Reshaping a nanobody against acetyl-CoA carboxylase

A histidine sat on a strand of the target, acetyl-CoA carboxylase from Lactobacillaceae, offering a ring that could both pack and hydrogen-bond. Serine, isoleucine and proline followed it along the strand, and a loop bearing lysine and arginine lay just before it.

Target sequence: MKNDADTIIERIEPLFKRVPRTMYHIQCVNNKYDQVYNFFFITQPQHKRPHSIPLHSVHTYDLGYLETVIKAIKQRTQLSIEFTGFMGQRWPVAQKEIQFKKRWDED

Starting nanobody: QVQLVESGGGLVQAGGSLRLSCVVSGSVFNIDAMGWYRQAPGKQRELVAAIFDDGDTKYVDSVKGRFTISKDNAKKTVYLQMNSLKPEDTADYFCNLLYYSGNHRFVWGQGTQVTVSS

Predicted complex (target, then binder):
Amino acid sequence: MKNDADTIIERIEPLFKRVPRTMYHIQCVNNKYDQVYNFFFITQPQHKRPHSIPLHSVHTYDLGYLETVIKAIKQRTQLSIEFTGFMGQRWPVAQKEIQFKKRWDED
Amino acid sequence: QVQLVESGGGLVQAGGSLRLSCVVSGSVFNIDAMGWYRQAPGKQRELVAAIFDDGDTKYVDSVKGRFTISKDNAKKTVYLQMNSLKPEDTADYFCNLLYYSGNHRFVWGQGTQVTVSS
């Protein structure tokens, strides 16, 4: 059985082409309404809108568990992870504030 | 309430063609992307094709040149034209909708089975 981190990494592999002048990253969205962590693969060629591709939903809605998933992902890819919807939250094991970009439309 | 209804699956011989349709029902206005994914028995669900609100498309390498994704915005429908089908294309095919409603969200359809016989 594949775990959440394995699933995310495997779904990125066919999508990540390392095209020049293209930004790539993973987005993790805290969907408080559905109580789920949604993962997206983001691509943005220079001067174009970003495209978002759904990767996976982590239904274990626990920040400590999510921390283990994030750690496992970071060990297997150099892609950065953007966190949305985590304002004011801290990683329970690392005891560090979860870094995010401040947005006025953030929920 | 947003729902996706897939149709067009079935049994087809290798080399044949099928056209899948996925209709979006319910109130949704800010569609960012729609796509087709597939899941073969014992495998993970994988992206097949996506079409974005700017008209750009994306395909997995194994279907390039054989499959075409398209949309009809008036009918809120996305299509997958599948040509030159191979037994390895056998899978349950799922429609996906990416949209914005208070947050970025996505929804899956129930799936439509495609079986390609030798």
């Amino acid at each position: 059985m594949k775990n959440d981190a394995d699933t995310i990494i495997e779904r990125i592999e066919p999508l990540f082409k390392r095209v020049p002048r293209t930004m790539y990253h993973i987005q993790c969205v805290n969907n408080k309404y559905d109580q789920v962590y949604n993962f997206f693969f983001i691509t943005q060629p220079q001067h174009k809108r970003p495209h978002s591709i759904p990767l996976h939903s982590v239904h274990t809605y626990d920040l400590g568990y999510l921390e283990t998933v994030i750690k496992a992902i970071k060990q297997r890819t150099q892609l950065s992870i953007e966190f949305t919807g985590f304002m004011g939250q801290r990683w329970p094991v690392a005891q560090k504030e979860i870094q995010f970009k401040k947005r006025w439309d953030e929920d | 309430q947003v729902q996706l209804v897939e149709s067009g699956g079935g049994l087809v011989q290798a080399g044949g063609s099928l056209r899948l349709s996925c209709v979006v029902s319910g109130s949704v206005f800010n569609i960012d992307a729609m796509g087709w994914y597939r899941q073969a028995p014992g495998k993970q669900r994988e992206l097949v094709a996506a079409i974005f609100d700017d008209g750009d498309t994306k395909y997995v390498d194994s279907v390039k040149g054989r499959f075409t994704i398209s949309k009809d915005n008036a009918k809120k429908t996305v299509y997958l034209q599948m040509n030159s089908l191979k037994p390895e294309d056998t899978a349950d095919y799922f429609c996906n909708l990416l949209y914005y409603s208070g947050n970025h969200r996505f929804v899956w359809g129930q799936g439509t089975q495609v079986t390609v016989s030798s």

All structures and outcomes here were computed, not measured. Residues are numbered sequentially along each chain, without an antibody numbering scheme.

In the starting complex, the binder's CDR2 gathered around that histidine, H51, and reached target R49 and I53. CDR3 lay against target N38, F40, S52 and P54, while the framework also reached R11, L15 and K17. Each mutant was built on and compared with the incumbent, the best design up to that point.

Under D56->Y in CDR2, predicted affinity held steady. The tyrosine rested against target H51 as the aspartate had, so the larger ring found no new partner. The starting design remained the incumbent.

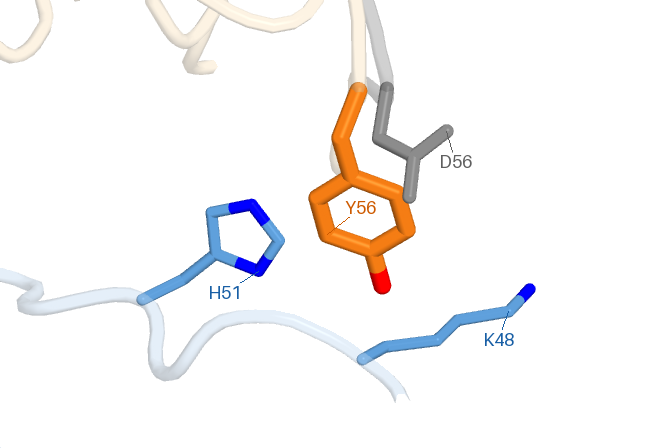
D56->Y beside target K48 and H51, with the old side chain gray, the new one orange and target residues blue. In every panel, a dashed line is a polar contact in that particular model; only those that persist from model to model count as bonds in the text.

R105->Q in CDR3 had a neutral influence on modelled binding. The arginine only grazed target N31, Y33 and D34, and the glutamine was similarly loose against N31, D34 and F40. In this pose the charge apparently contributed little, and the edit was dropped.

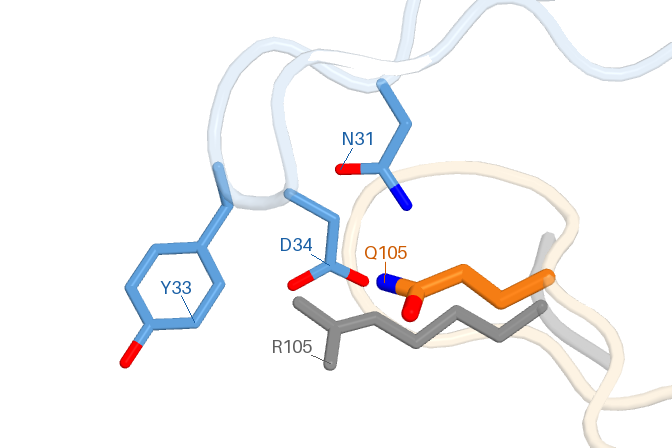
R105->Q with target N31, Y33 and D34.

The predicted grip of the F52->W mutant tightened greatly. Like the phenylalanine, this CDR2 tryptophan lay against target H51 and I53, but it added a hydrogen bond to the backbone of S52. An indole has an NH donor that a phenyl ring lacks, which probably let one side chain satisfy both the nonpolar and polar parts of the strand. Other contacts shifted too: binder N103 engaged target V29 and N30, while binder R45 lost its backbone hydrogen bond to target R11. This mutant became the incumbent.

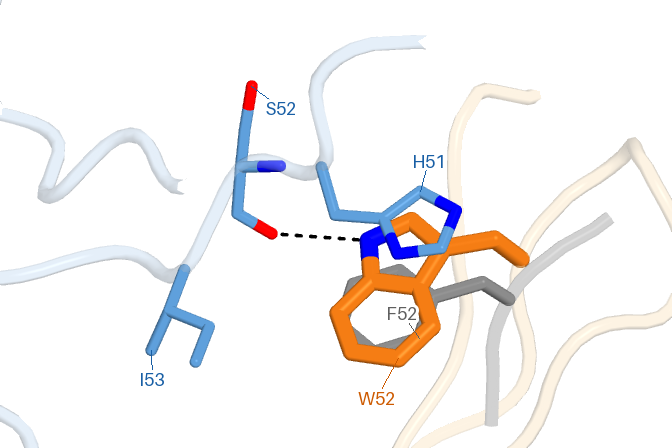
F52->W with target H51, S52 and I53.

Grafting Y100->R onto the incumbent loosened its computed grip. The CDR3 tyrosine had only brushed target R103, and the arginine found no lasting partner. Binder F106 also slipped off target H56. These small changes did not clearly explain the loss, and the tyrosine stayed.

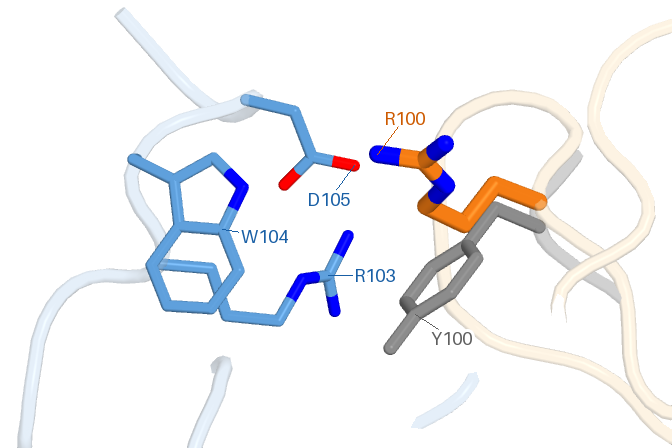
Y100->R with target R103, W104 and D105.

The model indicated that F106->N weakened the interface. In CDR3, the phenylalanine had spanned target N38, F40, P54 and H56, whereas the asparagine reached only F40. A small polar amide seemed a poor substitute for a broad ring on this patch, and the edit was rejected.

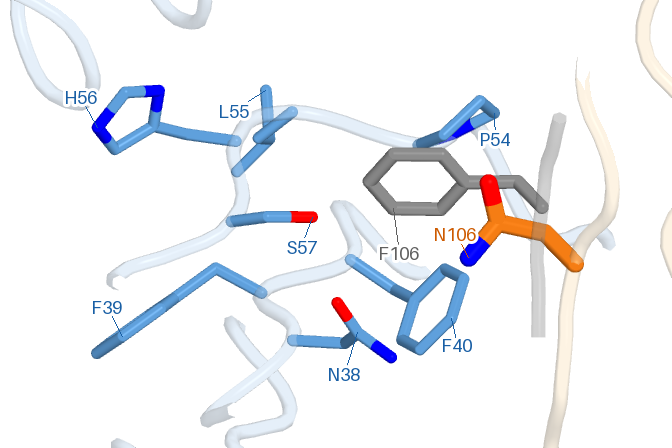
F106->N with target N38, F40, P54 and H56.

For R105->P, the direction of predicted binding was sharply downward. In the current incumbent the arginine formed a salt bridge with target D34, but the proline mutant could not be placed on the target reliably. Since glutamine had been tolerated earlier, lost charge was probably not the whole reason. Proline restricts the backbone and removes its NH, and may have distorted CDR3. The arginine was kept.

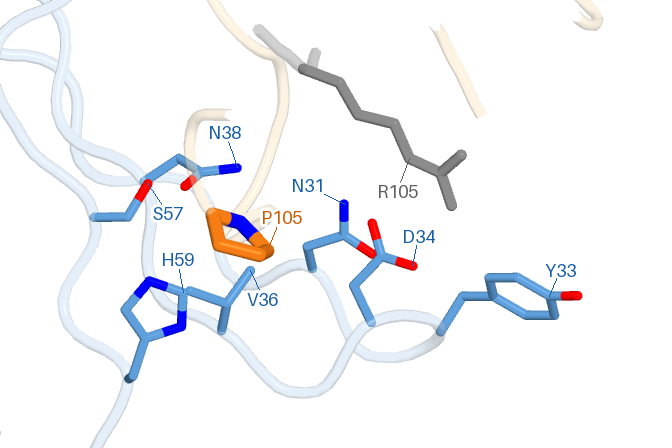
R105->P laid onto the earlier design's pose, near target N31, Y33 and D34.

Under D32->E in CDR1, predicted affinity went up. The aspartate had scarcely reached target S52, while the glutamate hydrogen-bonded to both its side chain and its backbone. The charge was the same, so the extra methylene presumably supplied the reach. Binder Y37 also settled against target I53, and binder N96 against P54. The edit joined W52 in the incumbent.

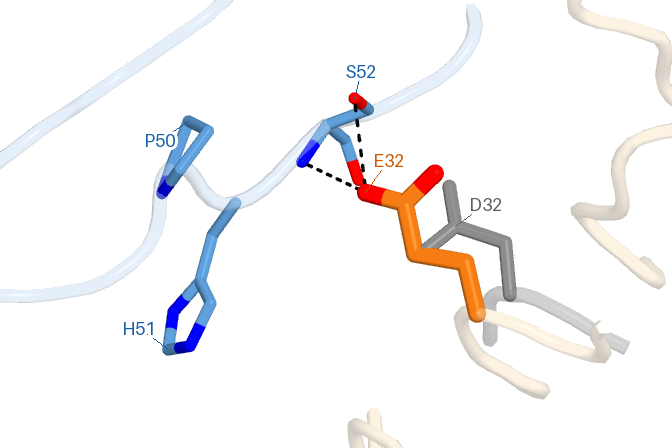
D32->E with target P50, H51 and S52.

Together, L98->V, Y100->R and N103->V within CDR3 favored binding in the model. The smaller V98 kept the leucine's contact with target P54 but gave up F40 and S52. R100 replaced an unengaged tyrosine and sat near target R103, a pairing of like charges that would ordinarily repel. Binder V103 exchanged the asparagine's contacts with target V29 and the N30 backbone for packing against N31 and Y33.

Elsewhere, binder H104 gained contact with target V29 and binder D54 with H51, while binder E32 lost its bond to the S52 backbone. The new packing may have outweighed the losses, but no single edit could be credited, and Y100->R had been unfavorable alone. All three passed into the incumbent.

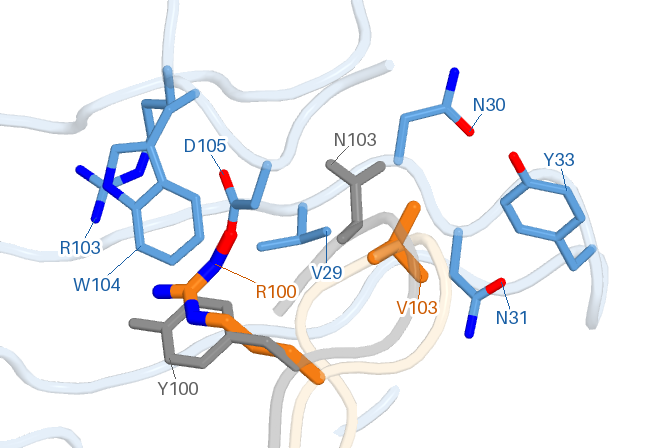
N103->V and Y100->R with target V29, N30, N31, Y33 and R103.

The modelled grip of the V103->S mutant neither tightened nor loosened. The serine kept target N31 and lost Y33, while binder E32 and H104 gained hydrogen bonds to target S52 and N38, respectively. Either the Y33 contact mattered little or those bonds compensated for it. The valine stayed.

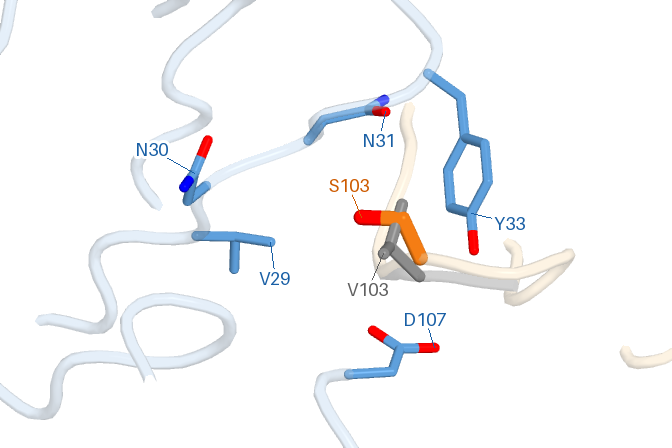
V103->S with target V29, N30, N31 and Y33.

Grafting D54->G onto the incumbent left its predicted grip unchanged. The CDR2 aspartate had both packed against and hydrogen-bonded to target H51, whereas the glycine merely skimmed R49. Binder D56 picked up a hydrogen bond to H51, perhaps covering for its neighbor. The edit was not retained.

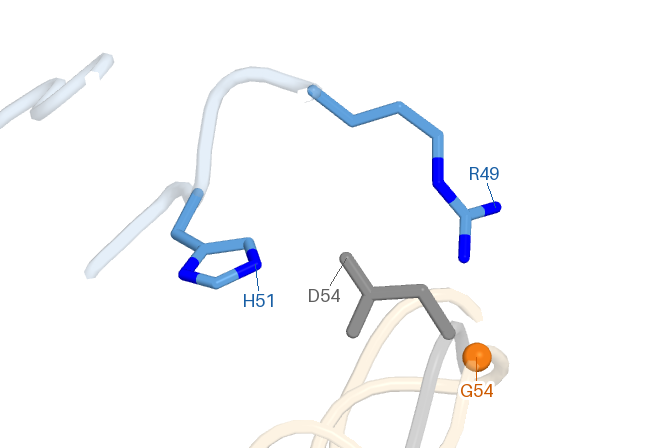
D54->G with target R49 and H51.

According to the model, E32->D, R100->Y and F106->N together weakened the interface. Binder E32, by now only marginally in touch with target S52, gave way to an aspartate with no stable contact. The restored Y100 removed the like-charge pairing but engaged nothing. N106 again held only target F40, and binder D53 lost its salt bridge to R49. The missing ring was a likely contributor, having been costly on its own, though the two reversions may have shared the blame. The incumbent stood.

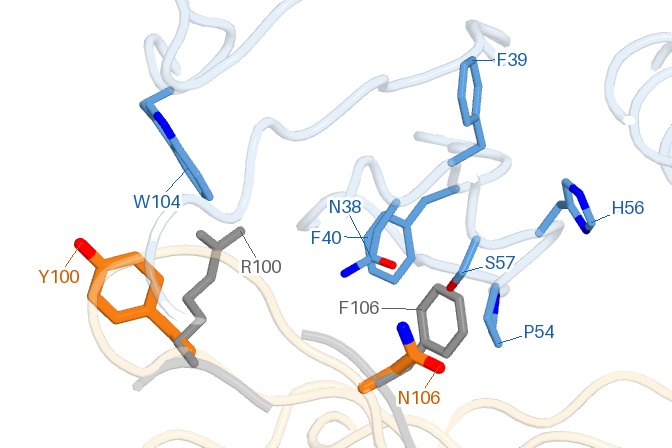
F106->N and R100->Y with target N38, F40, P54, H56 and W104.

For D56->H, predicted binding moved in neither direction. The incumbent's aspartate made a salt bridge with target K48 and leaned on H51, and the histidine preserved only the latter contact. The salt bridge therefore appeared dispensable, although with nothing gained the aspartate stayed.

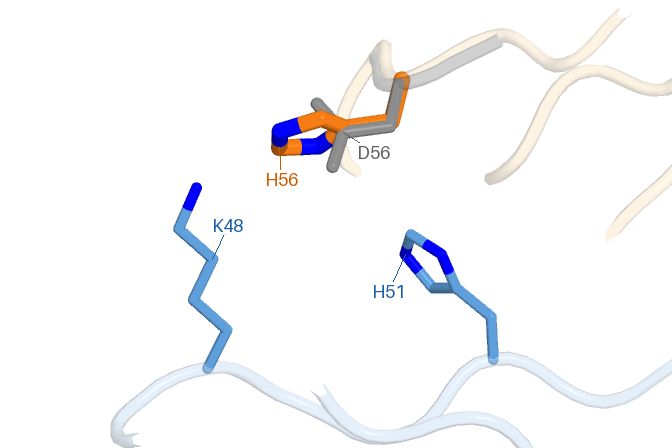
D56->H with target K48 and H51.

Under W52->P, R100->Q and R105->K, computed affinity went down. Binder P52 still touched target H51 but lost I53 and the hydrogen bond to the S52 backbone. Q100 removed the charge near target R103 without finding a partner, and K105 preserved the salt bridge to D34. In the framework, D61 lost its pairing with target K17. Removing the tryptophan was the most plausible cause, though this mutant did not isolate it. None of the edits was kept.

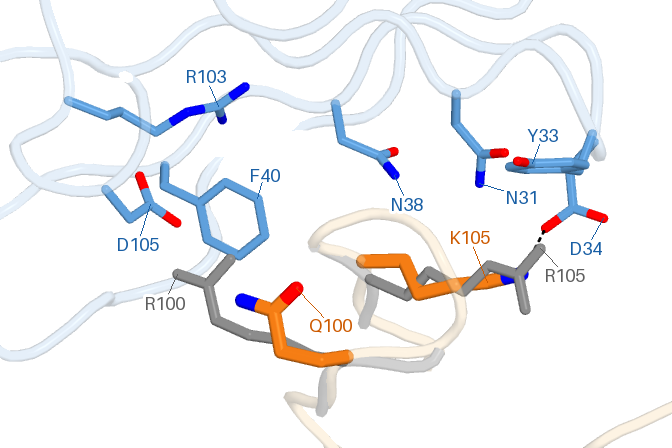
R105->K and R100->Q with target N31, Y33, D34 and R103.

D56->G had a neutral influence on predicted binding. The glycine gave up the salt bridge to target K48 and nearly all contact with H51, suggesting that even the packing at this position was optional. The incumbent was unchanged.

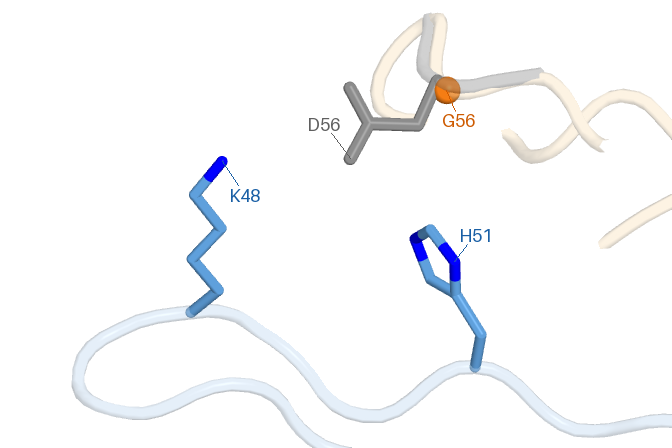
D56->G with target K48 and H51.

The computed grip of the D56->N mutant was neither tighter nor looser. Asparagine, close to aspartate in shape but uncharged, stayed against target H51 and lost the bridge to K48. Salt bridges at a protein surface often yield little because water competes for both partners, which may have applied here. The edit was set aside.

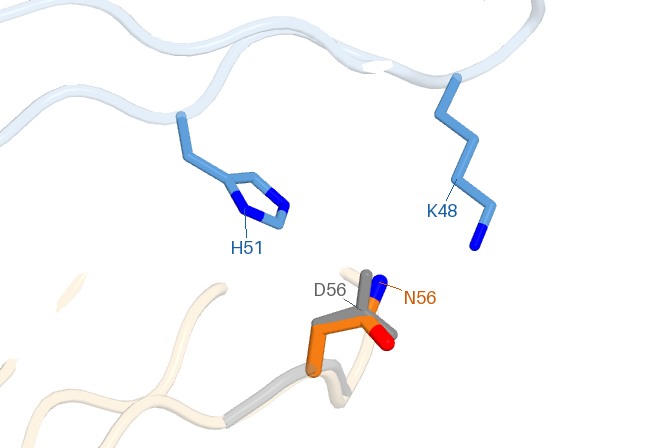
D56->N with target K48 and H51.

Grafting D53->S, D56->S and F106->L onto the incumbent greatly loosened its predicted grip. The two serines lost the salt bridges to target R49 and K48, and packing against H51 faded at binder positions 54 and 56. The leucine retained target N38, F40 and P54 but missed H56, and binder H104 lost a hydrogen bond to target Q27. Given the tolerance of binder position 56, suspicion fell on the other two edits, or on removing two neighboring acids at once. Their effects could not be separated, and the mutant was rejected.

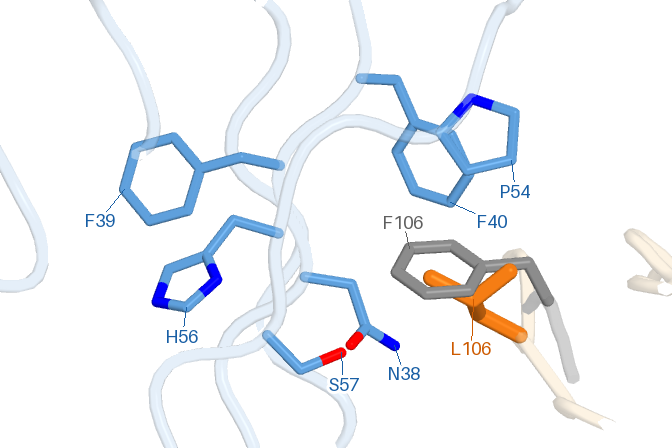
F106->L with target N38, F40, P54 and H56.

The best design overall carried D32->E, F52->W, L98->V, Y100->R and N103->V. It was predicted to bind far better than the starting nanobody, and its interface was modelled with confidence.

Final nanobody: QVQLVESGGGLVQAGGSLRLSCVVSGSVFNIEAMGWYRQAPGKQRELVAAIWDDGDTKYVDSVKGRFTISKDNAKKTVYLQMNSLKPEDTADYFCNLVYRSGVHRFVWGQGTQVTVSS

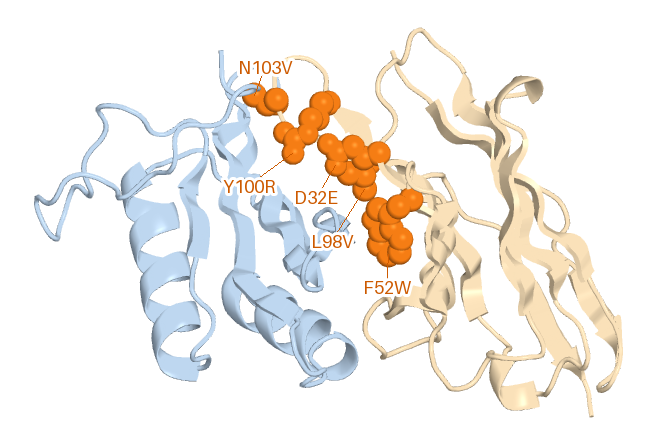
The final complex, with the target pale blue, the binder pale orange and the side chains that differ from the start as orange spheres.

Above all, the predictions favored two aromatic anchors on the binder. Tryptophan at 52 covered target H51 and I53 while bonding to the S52 backbone, and phenylalanine at 106 spread across target N38, F40, P54 and H56. Glutamate was preferred to aspartate at binder 32, although its hydrogen bonds did not persist, and V98, R100 and V103 were favored only as a set. Around this core, binder Y37 and L47 supplied framework packing, while binder D53, D61 and R105 paired with target R49, K17 and D34, respectively, though none of those bridges was shown to be essential.

The predictions tolerated varied side chains at binder 56, glycine at 54 and serine at 103, each as a single edit. They disfavored a small polar residue at 106, proline at 105 and arginine introduced alone at 100. They also disfavored the combinations that put proline at 52, or that stripped the acids from 53 and 56 while shrinking 106 to leucine.